Side-chain replacements in a nanobody directed at an HNH endonuclease

The target is an HNH endonuclease with the sequence: MTPKKKDRITSIKNSSKKKKLENPDLSGFFRLMLEELSTIRMSMTGKAIHFPTVCNVCHILPKRLYKSVATCRDNIVFLHESEHTVFDMYLDRMEFDKLETEFPFVWKYAVKKVLDMESRGMIKERGRLIIEIIDRYDRRKD

The starting nanobody, numbered sequentially along its chain, is: QVQLQESGGGLVQAGGSLRLSCAASGNINSGDRWGWYRQAPGKEREFVAAILPDGSTNYADSVKGRFTISRDNAKNTVYLQMNSLKPEDTAVYYCASDNQRYWGQGTQVTVSS

This is the structural model for those sequences.
């Protein structure tokens, strides 16, 4: 029952028993996030989001690489589609200077949430992104 | 869960001031972003102001220089000081917490000319 917003058939070939859904827990999580955003209809930066979609639900730590927090609300920011694409590009390339200057409010929030989740032991994965964020921003290491 | 309650709304003459409060009950995350939003009759809800735990702020252009958001983390409360009020500021004002996850019921602000 994916109700709703799955409009195109995706290649869900890796699920041995399912052909249409990726991860039921993740799909349910996105539904909850869209319900929340449909009430607000606004990005974290104050831009209007007239027709919320999964493109407006941005994972701070990418869901594919950080499965331990993929369904964690603290790992989510709501962004306009144009913001999300640029934010993800800088994040993927670890261009922290650009995140700081072009998304100052969003990135301060995101770093705080990542460090909070890390301090609570919620992040199991040790990918390059989490290591670089800790190295750059965790003042307790000084 | 978190429950938010706004207070401090009312009727005020143009040019006047009001101070809104939003008190949170329940478990608040330390990294919470707080914000104020407003909705006038027949219009979509719009952003007014936001504040992060470190005091960083952001304002809608229509209220810059007139409104000030602040927070008291010890009291789990956020404030909106509204000065130089205009009839265009008339709306129901909503408080939101945790990246817009939790919302209050709203408080009416009416600015008469």
């Amino acid at each position: 029952m994916t109700p709703k917003k799955k409009d195109r058939i995706t290649s869900i070939k890796n699920s041995s028993k399912k052909k249409k859904l990726e991860n039921p827990d993740l799909s349910g999580f996105f539904r909850l996030m869209l319900e929340e955003l449909s009430t607000i209809r606004m990005s974290m930066t104050g831009k209007a989001i007239h027709f919320p979609t999964v493109c407006n639900v941005c994972h701070i730590l990418p869901k594919r690489l950080y499965k331990s927090v993929a369904t964690c609300r603290d790992n989510i920011v709501f962004l306009h589609e144009s913001e999300h694409t640029v934010f993800d590009m800088y994040l993927d390339r670890m261009e922290f200077d650009k995140l700081e200057t072009e998304f100052p409010f969003v990135w301060k929030y995101a770093v705080k949430k990542v460090l909070d989740m890390e301090s609570r032991g919620m992040i199991k994965e040790r990918g390059r992104l989490i290591i670089e964020i800790i190295d750059r921003y965790d003042r307790r290491k000084d | 869960q978190v429950q938010l309650q706004e207070s401090g709304g009312g009727l005020v003459q143009a040019g006047g001031s009001l101070r809104l409060s939003c008190a949170a009950s329940g478990n608040i995350n330390s990294g919470d972003r707080w914000g104020w939003y407003r909705q006038a009759p027949g219009k979509e809800r719009e952003f007014v102001a936001a504040i992060l735990p470190d005091g960083s702020t952001n304002y809608a252009d229509s209220v810059k220089g007139r409104f000030t958001i602040s927070r008291d983390n010890a009291k789990n409360t956020v404030y909106l000081q509204m000065n130089s009020l205009k009839p265009e500021d008339t709306a129901v004002y909503y408080c939101a917490s945790d990246n817009q996850r939790y919302w209050g019921q709203g408080t009416q602000v009416t600015v008469s000319s």

Every structure and outcome below reflects a computed view of the interface, not a laboratory measurement.

Step 1. After D98Y and Q100Y in CDR3, the binder is predicted to bind more loosely. Beforehand, its Asp98 forms a salt bridge with target Lys113 while lying near the like-charged Asp74, and its Gln100 rests against target Ile40. With both tyrosines, the binder cannot be placed reliably, so no new contacts explain the loss. The starting sequence remains the working design.

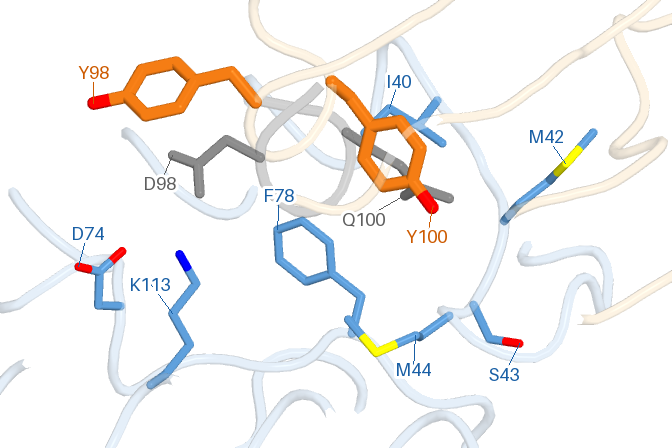
D98Y and Q100Y are shown near target Ile40, Asp74, Phe78 and Lys113, with old side chains gray, new ones orange and target residues blue. Only one of the repeated predictions is pictured each time, with dashes for its possible hydrogen bonds; some don't hold up in repeat predictions, and the text doesn't count them.

Step 2. When it comes to N58P in CDR2 and N99L in CDR3, predicted binding gets much worse. Binder Asn58 only grazes target Thr45, whereas binder Asn99 hydrogen-bonds to target Arg73 and the Ile76 backbone and lies against Tyr109. The variant has no dependable binding position. Proline may distort CDR2, or leucine may fit poorly at 99, but the two effects cannot be separated. Neither replacement is kept.

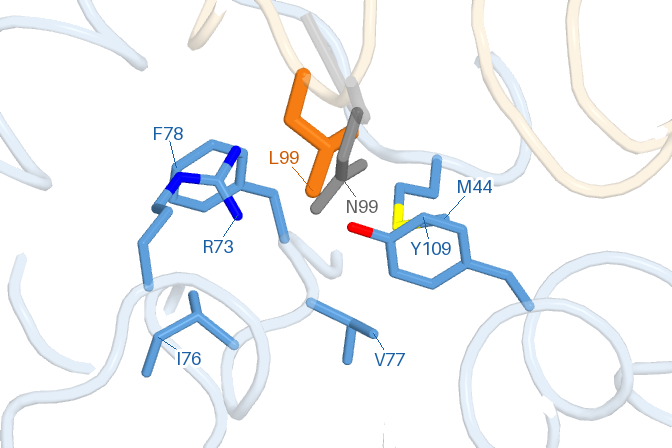
N99L is shown among target Met44, Arg73, Ile76 and Tyr109.

Step 3. Relative to the working design, L52D in CDR2 and D98L in CDR3 are predicted to strongly disfavor complex formation. Binder Leu52 normally lies against target Phe105, Lys108 and Tyr109. A carboxylate is probably costly to bury beside those rings, and leucine at 98 cannot form a salt bridge with target Lys113. These remain inferences, since no trustworthy arrangement emerges, and the pair is dropped.

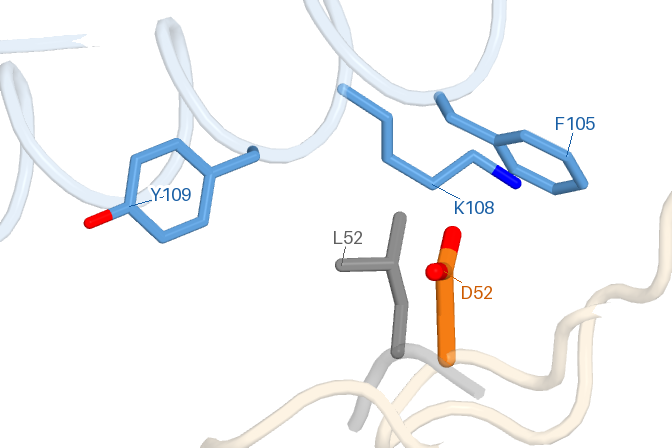
L52D is shown beside target Phe105, Lys108 and Tyr109.

Step 4. After R33F in CDR1, the binder is expected to bind much more tightly. Its Arg33 contacts target Met44, Phe105 and Tyr109 and donates a hydrogen bond to the Met44 backbone. Phenylalanine gives up that bond but keeps the same neighbors. A patch of methionine and aromatic side chains plausibly prefers a nonpolar ring to a charged group that must shed water. R33F enters the working design.

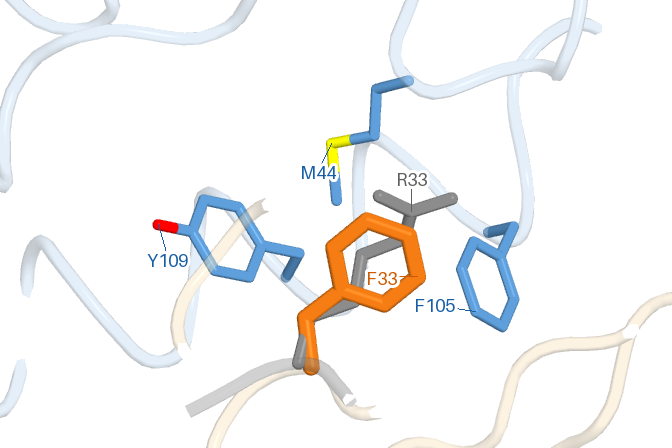
R33F is shown with target Met44, Phe105 and Tyr109.

Step 5. With A50L and D54L in CDR2, modelled binding gets far worse. Binder Ala50 sits against target Phe105, and binder Asp54 pairs with target Lys108. Leucine may crowd the first site and removes the charge at the second, although the variant's placement is too uncertain to show either effect. Both are discarded.

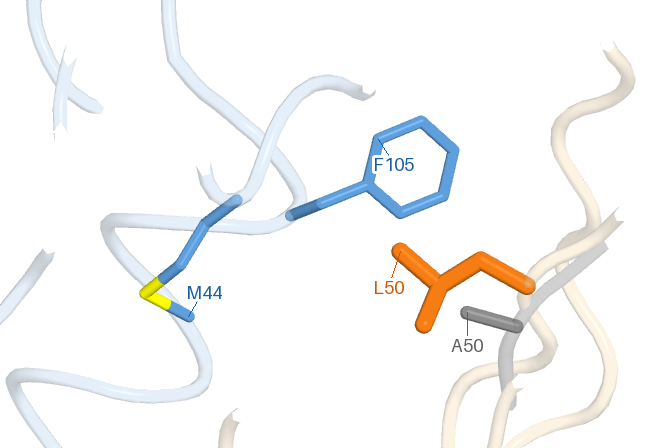
A50L is shown near target Met44 and Phe105.

Step 6. Compared with the working design, A50D and L52M in CDR2 appear to disfavor the predicted complex. Binder Asp50 still meets target Phe105, now putting a charge against the ring, while binder Met52 retains target Phe105 and Lys108 but loses Tyr109. Binder Phe33 also shifts from target Met44 toward Lys108 and Lys112, and binder Asp32 loses its salt bridge to target Lys113. The nonpolar cluster seems disturbed, and the pair is set aside.

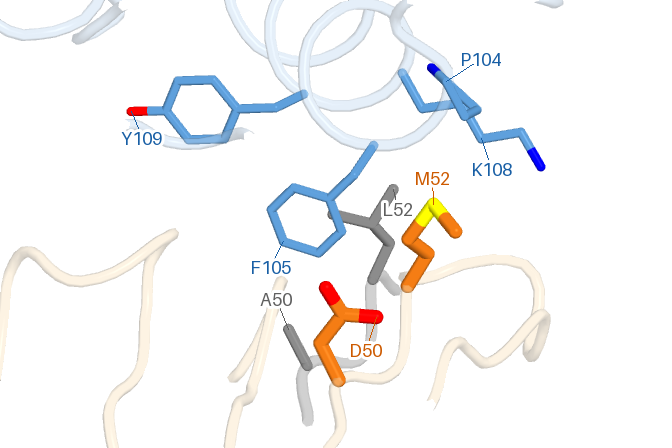
A50D and L52M are shown around target Phe105, Lys108 and Tyr109.

Step 7. After D32E in CDR1 and S56G in CDR2, the binder is predicted to hold the target less tightly. Its Asp32 forms salt bridges with target Lys112 and Lys113, despite the nearby Asp116, but the longer glutamate makes no persistent contact. Glycine also removes the hydrogen bond from binder Ser56 to target Lys108. Either loss could matter, and the working design is unchanged.

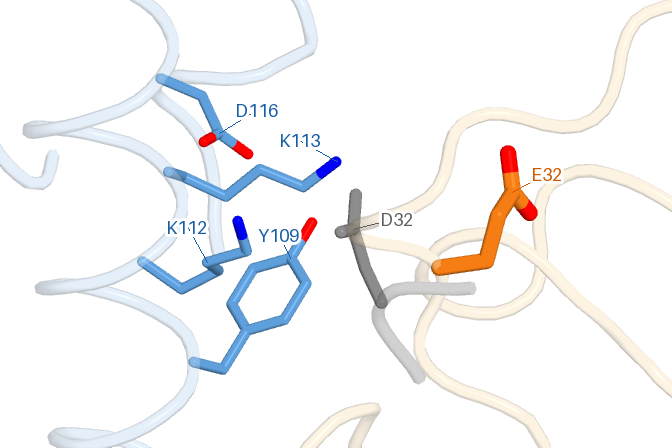
D32E is shown near target Lys112, Lys113 and Asp116.

Step 8. As for D32L in CDR1 and I51Q in CDR2, computed binding gets worse. Binder Leu32 loses the salt bridges to target Lys112 and Lys113 and finds nothing stable in exchange. Binder position 51 only brushes target Phe105 with either side chain. The lost charge pairing is the more visible explanation, though an effect of glutamine on the nanobody fold is possible. Neither is retained.

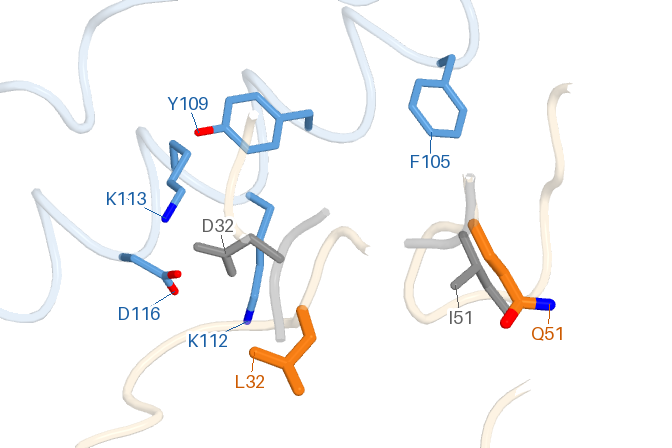
D32L and I51Q are shown with target Phe105, Lys112 and Lys113.

Step 9. Relative to the working design, N99P and Q100Y in CDR3 are predicted to favor complex formation. Binder Pro99 gives up the asparagine's hydrogen bonds and settles against target Met44, so those bonds appear dispensable here. Binder Tyr100 keeps target Ile40 and also reaches Phe78. Elsewhere, binder Arg101 leaves the like-charged target Arg73, and binder Asn58 gains a hydrogen bond to the target Thr45 backbone. Broader packing, a stiffer loop and reduced repulsion may all contribute. Both replacements are carried forward.

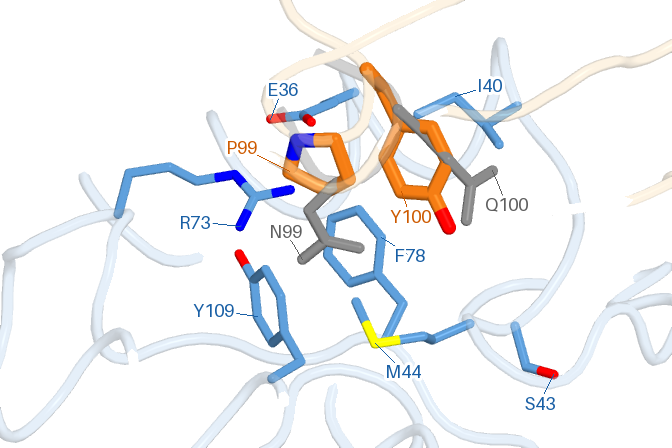
N99P and Q100Y are shown among target Ile40, Met44, Arg73 and Phe78.

Step 10. After W34M in CDR1, the binder is expected to bind more loosely. Neither side chain touches the target consistently, so the contacts do not explain the result. Tryptophan may support the neighboring binder Phe33 from within the fold, and it stays.

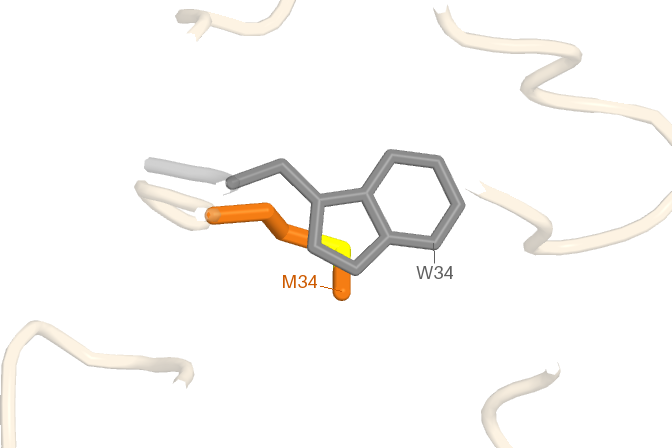
W34M is shown with no target residue close enough to be drawn.

Step 11. When it comes to D54E in CDR2, predicted binding stays about where it was. The salt bridge from binder Asp54 to target Lys108 dwindles to a glancing contact with glutamate, which suggests that this ion pair contributes little. The working design keeps aspartate.

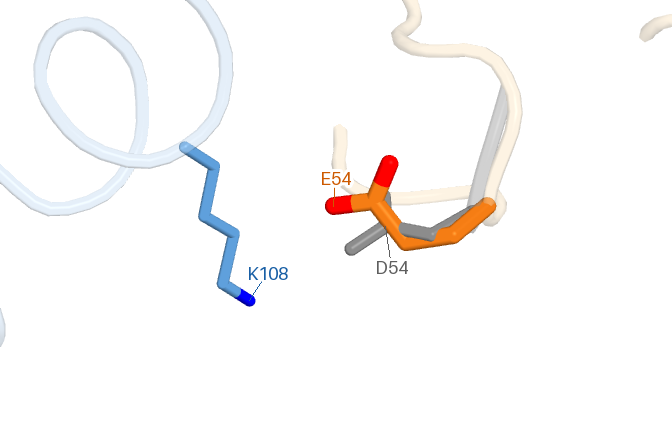
D54E is shown beside target Lys108.

Step 12. Against the working design, S30N and F33S in CDR1 are computed to strongly disfavor the complex. Binder position 30 has no lasting target contact in either form. Binder Ser33 merely skims target Tyr109, where phenylalanine covers Met44, Phe105 and Tyr109, so the vacated patch is the likely cause. New CDR3 contacts, including a salt bridge from binder Arg101 to target Asp74, do not compensate. The pair is rejected.

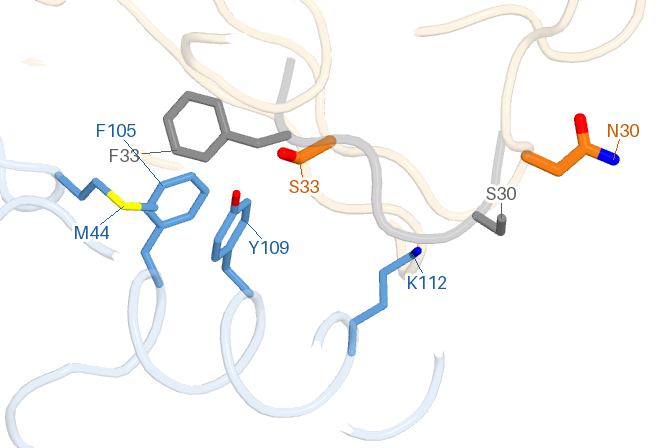
S30N and F33S are shown with target Met44, Phe105, Tyr109 and Lys112.

Step 13. After S30T in CDR1 and P53N in CDR2, the binder is predicted to bind more tightly. Neither original residue engages the target steadily, and afterward only Asn53 reaches it, lightly touching target Lys112. Packing is gained elsewhere, with binder Asp32, Tyr37 and Pro99 meeting target Lys113, Ile40 and Arg73, respectively, while binder Asp54 and Asp98 lose their salt bridges. Direct contacts explain little, and the loops may simply settle differently. Both replacements join the working design.

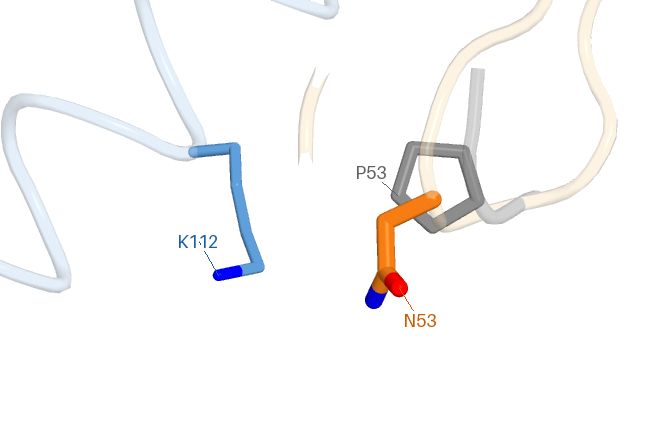
P53N is shown near target Lys112.

Step 14. With F33L in CDR1 and Y100H in CDR3, modelled binding gets worse. Binder Leu33 still meets target Met44, Phe105 and Tyr109, but lacks an aromatic face. Binder His100 keeps only target Ile40, whereas tyrosine by now spans Glu36, Ile40 and Phe78. Either smaller side chain may fill its site less well, and neither is adopted.

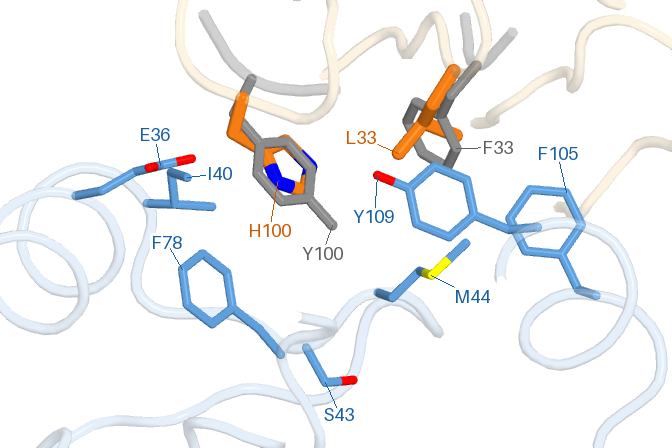
F33L and Y100H are shown with target Glu36, Ile40, Met44, Phe78, Phe105 and Tyr109.

Step 15. Relative to the working design, D32E in CDR1 and T57V in CDR2 are expected to disfavor complex formation. Binder Glu32 leans on target Tyr109 and Lys112 without reproducing the aspartate's salt bridges, and binder Tyr37 loses target Ile40. Binder position 57 remains at the fringe of target Phe105. As in step 7, side-chain length at 32 seems to matter alongside charge, although neither step isolates it. The pair is not kept.

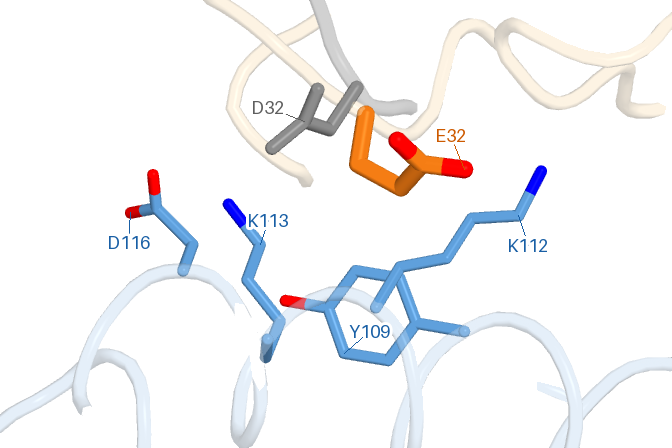
D32E is shown among target Tyr109, Lys112, Lys113 and Asp116.

The best design overall carries S30T, R33F, P53N, N99P and Q100Y. It has a confidently modelled interface and is predicted to bind far better than the starting nanobody.

Its sequence is: QVQLQESGGGLVQAGGSLRLSCAASGNINTGDFWGWYRQAPGKEREFVAAILNDGSTNYADSVKGRFTISRDNAKNTVYLQMNSLKPEDTAVYYCASDPYRYWGQGTQVTVSS

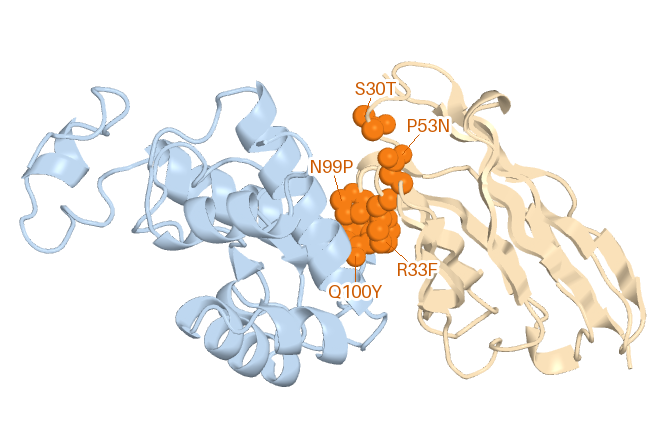
The whole final complex is shown with the target pale blue, the binder pale orange and the side chains that differ from the start as orange spheres.

For this target, the predictions most clearly favor a large nonpolar side chain at binder position 33, phenylalanine being the best tried, against target Met44, Phe105 and Tyr109. The binder's small Ala50 and hydrophobic Leu52 complete the packing around target Phe105. In CDR3, Pro99 and Tyr100 are favored as a pair, with the tyrosine covering target Glu36, Ile40 and Phe78, and framework Tyr37 and Trp103 joining it on Ile40.

Among polar contacts, the favored design keeps a short acidic Asp32 for target Lys112 and Lys113, a Ser56 hydrogen bond to target Lys108, and a salt bridge from framework Glu44 to target Arg41. The salt bridges of binder Asp54 and Asp98 appear expendable, while its Trp34 and the pairing of Thr30 with Asn53 seem to help indirectly. Although most of the evidence comes from paired replacements, the predictions argue against a charged or small polar residue at 33, bulk or charge at 50, an acid at 52, and a longer or uncharged side chain at 32.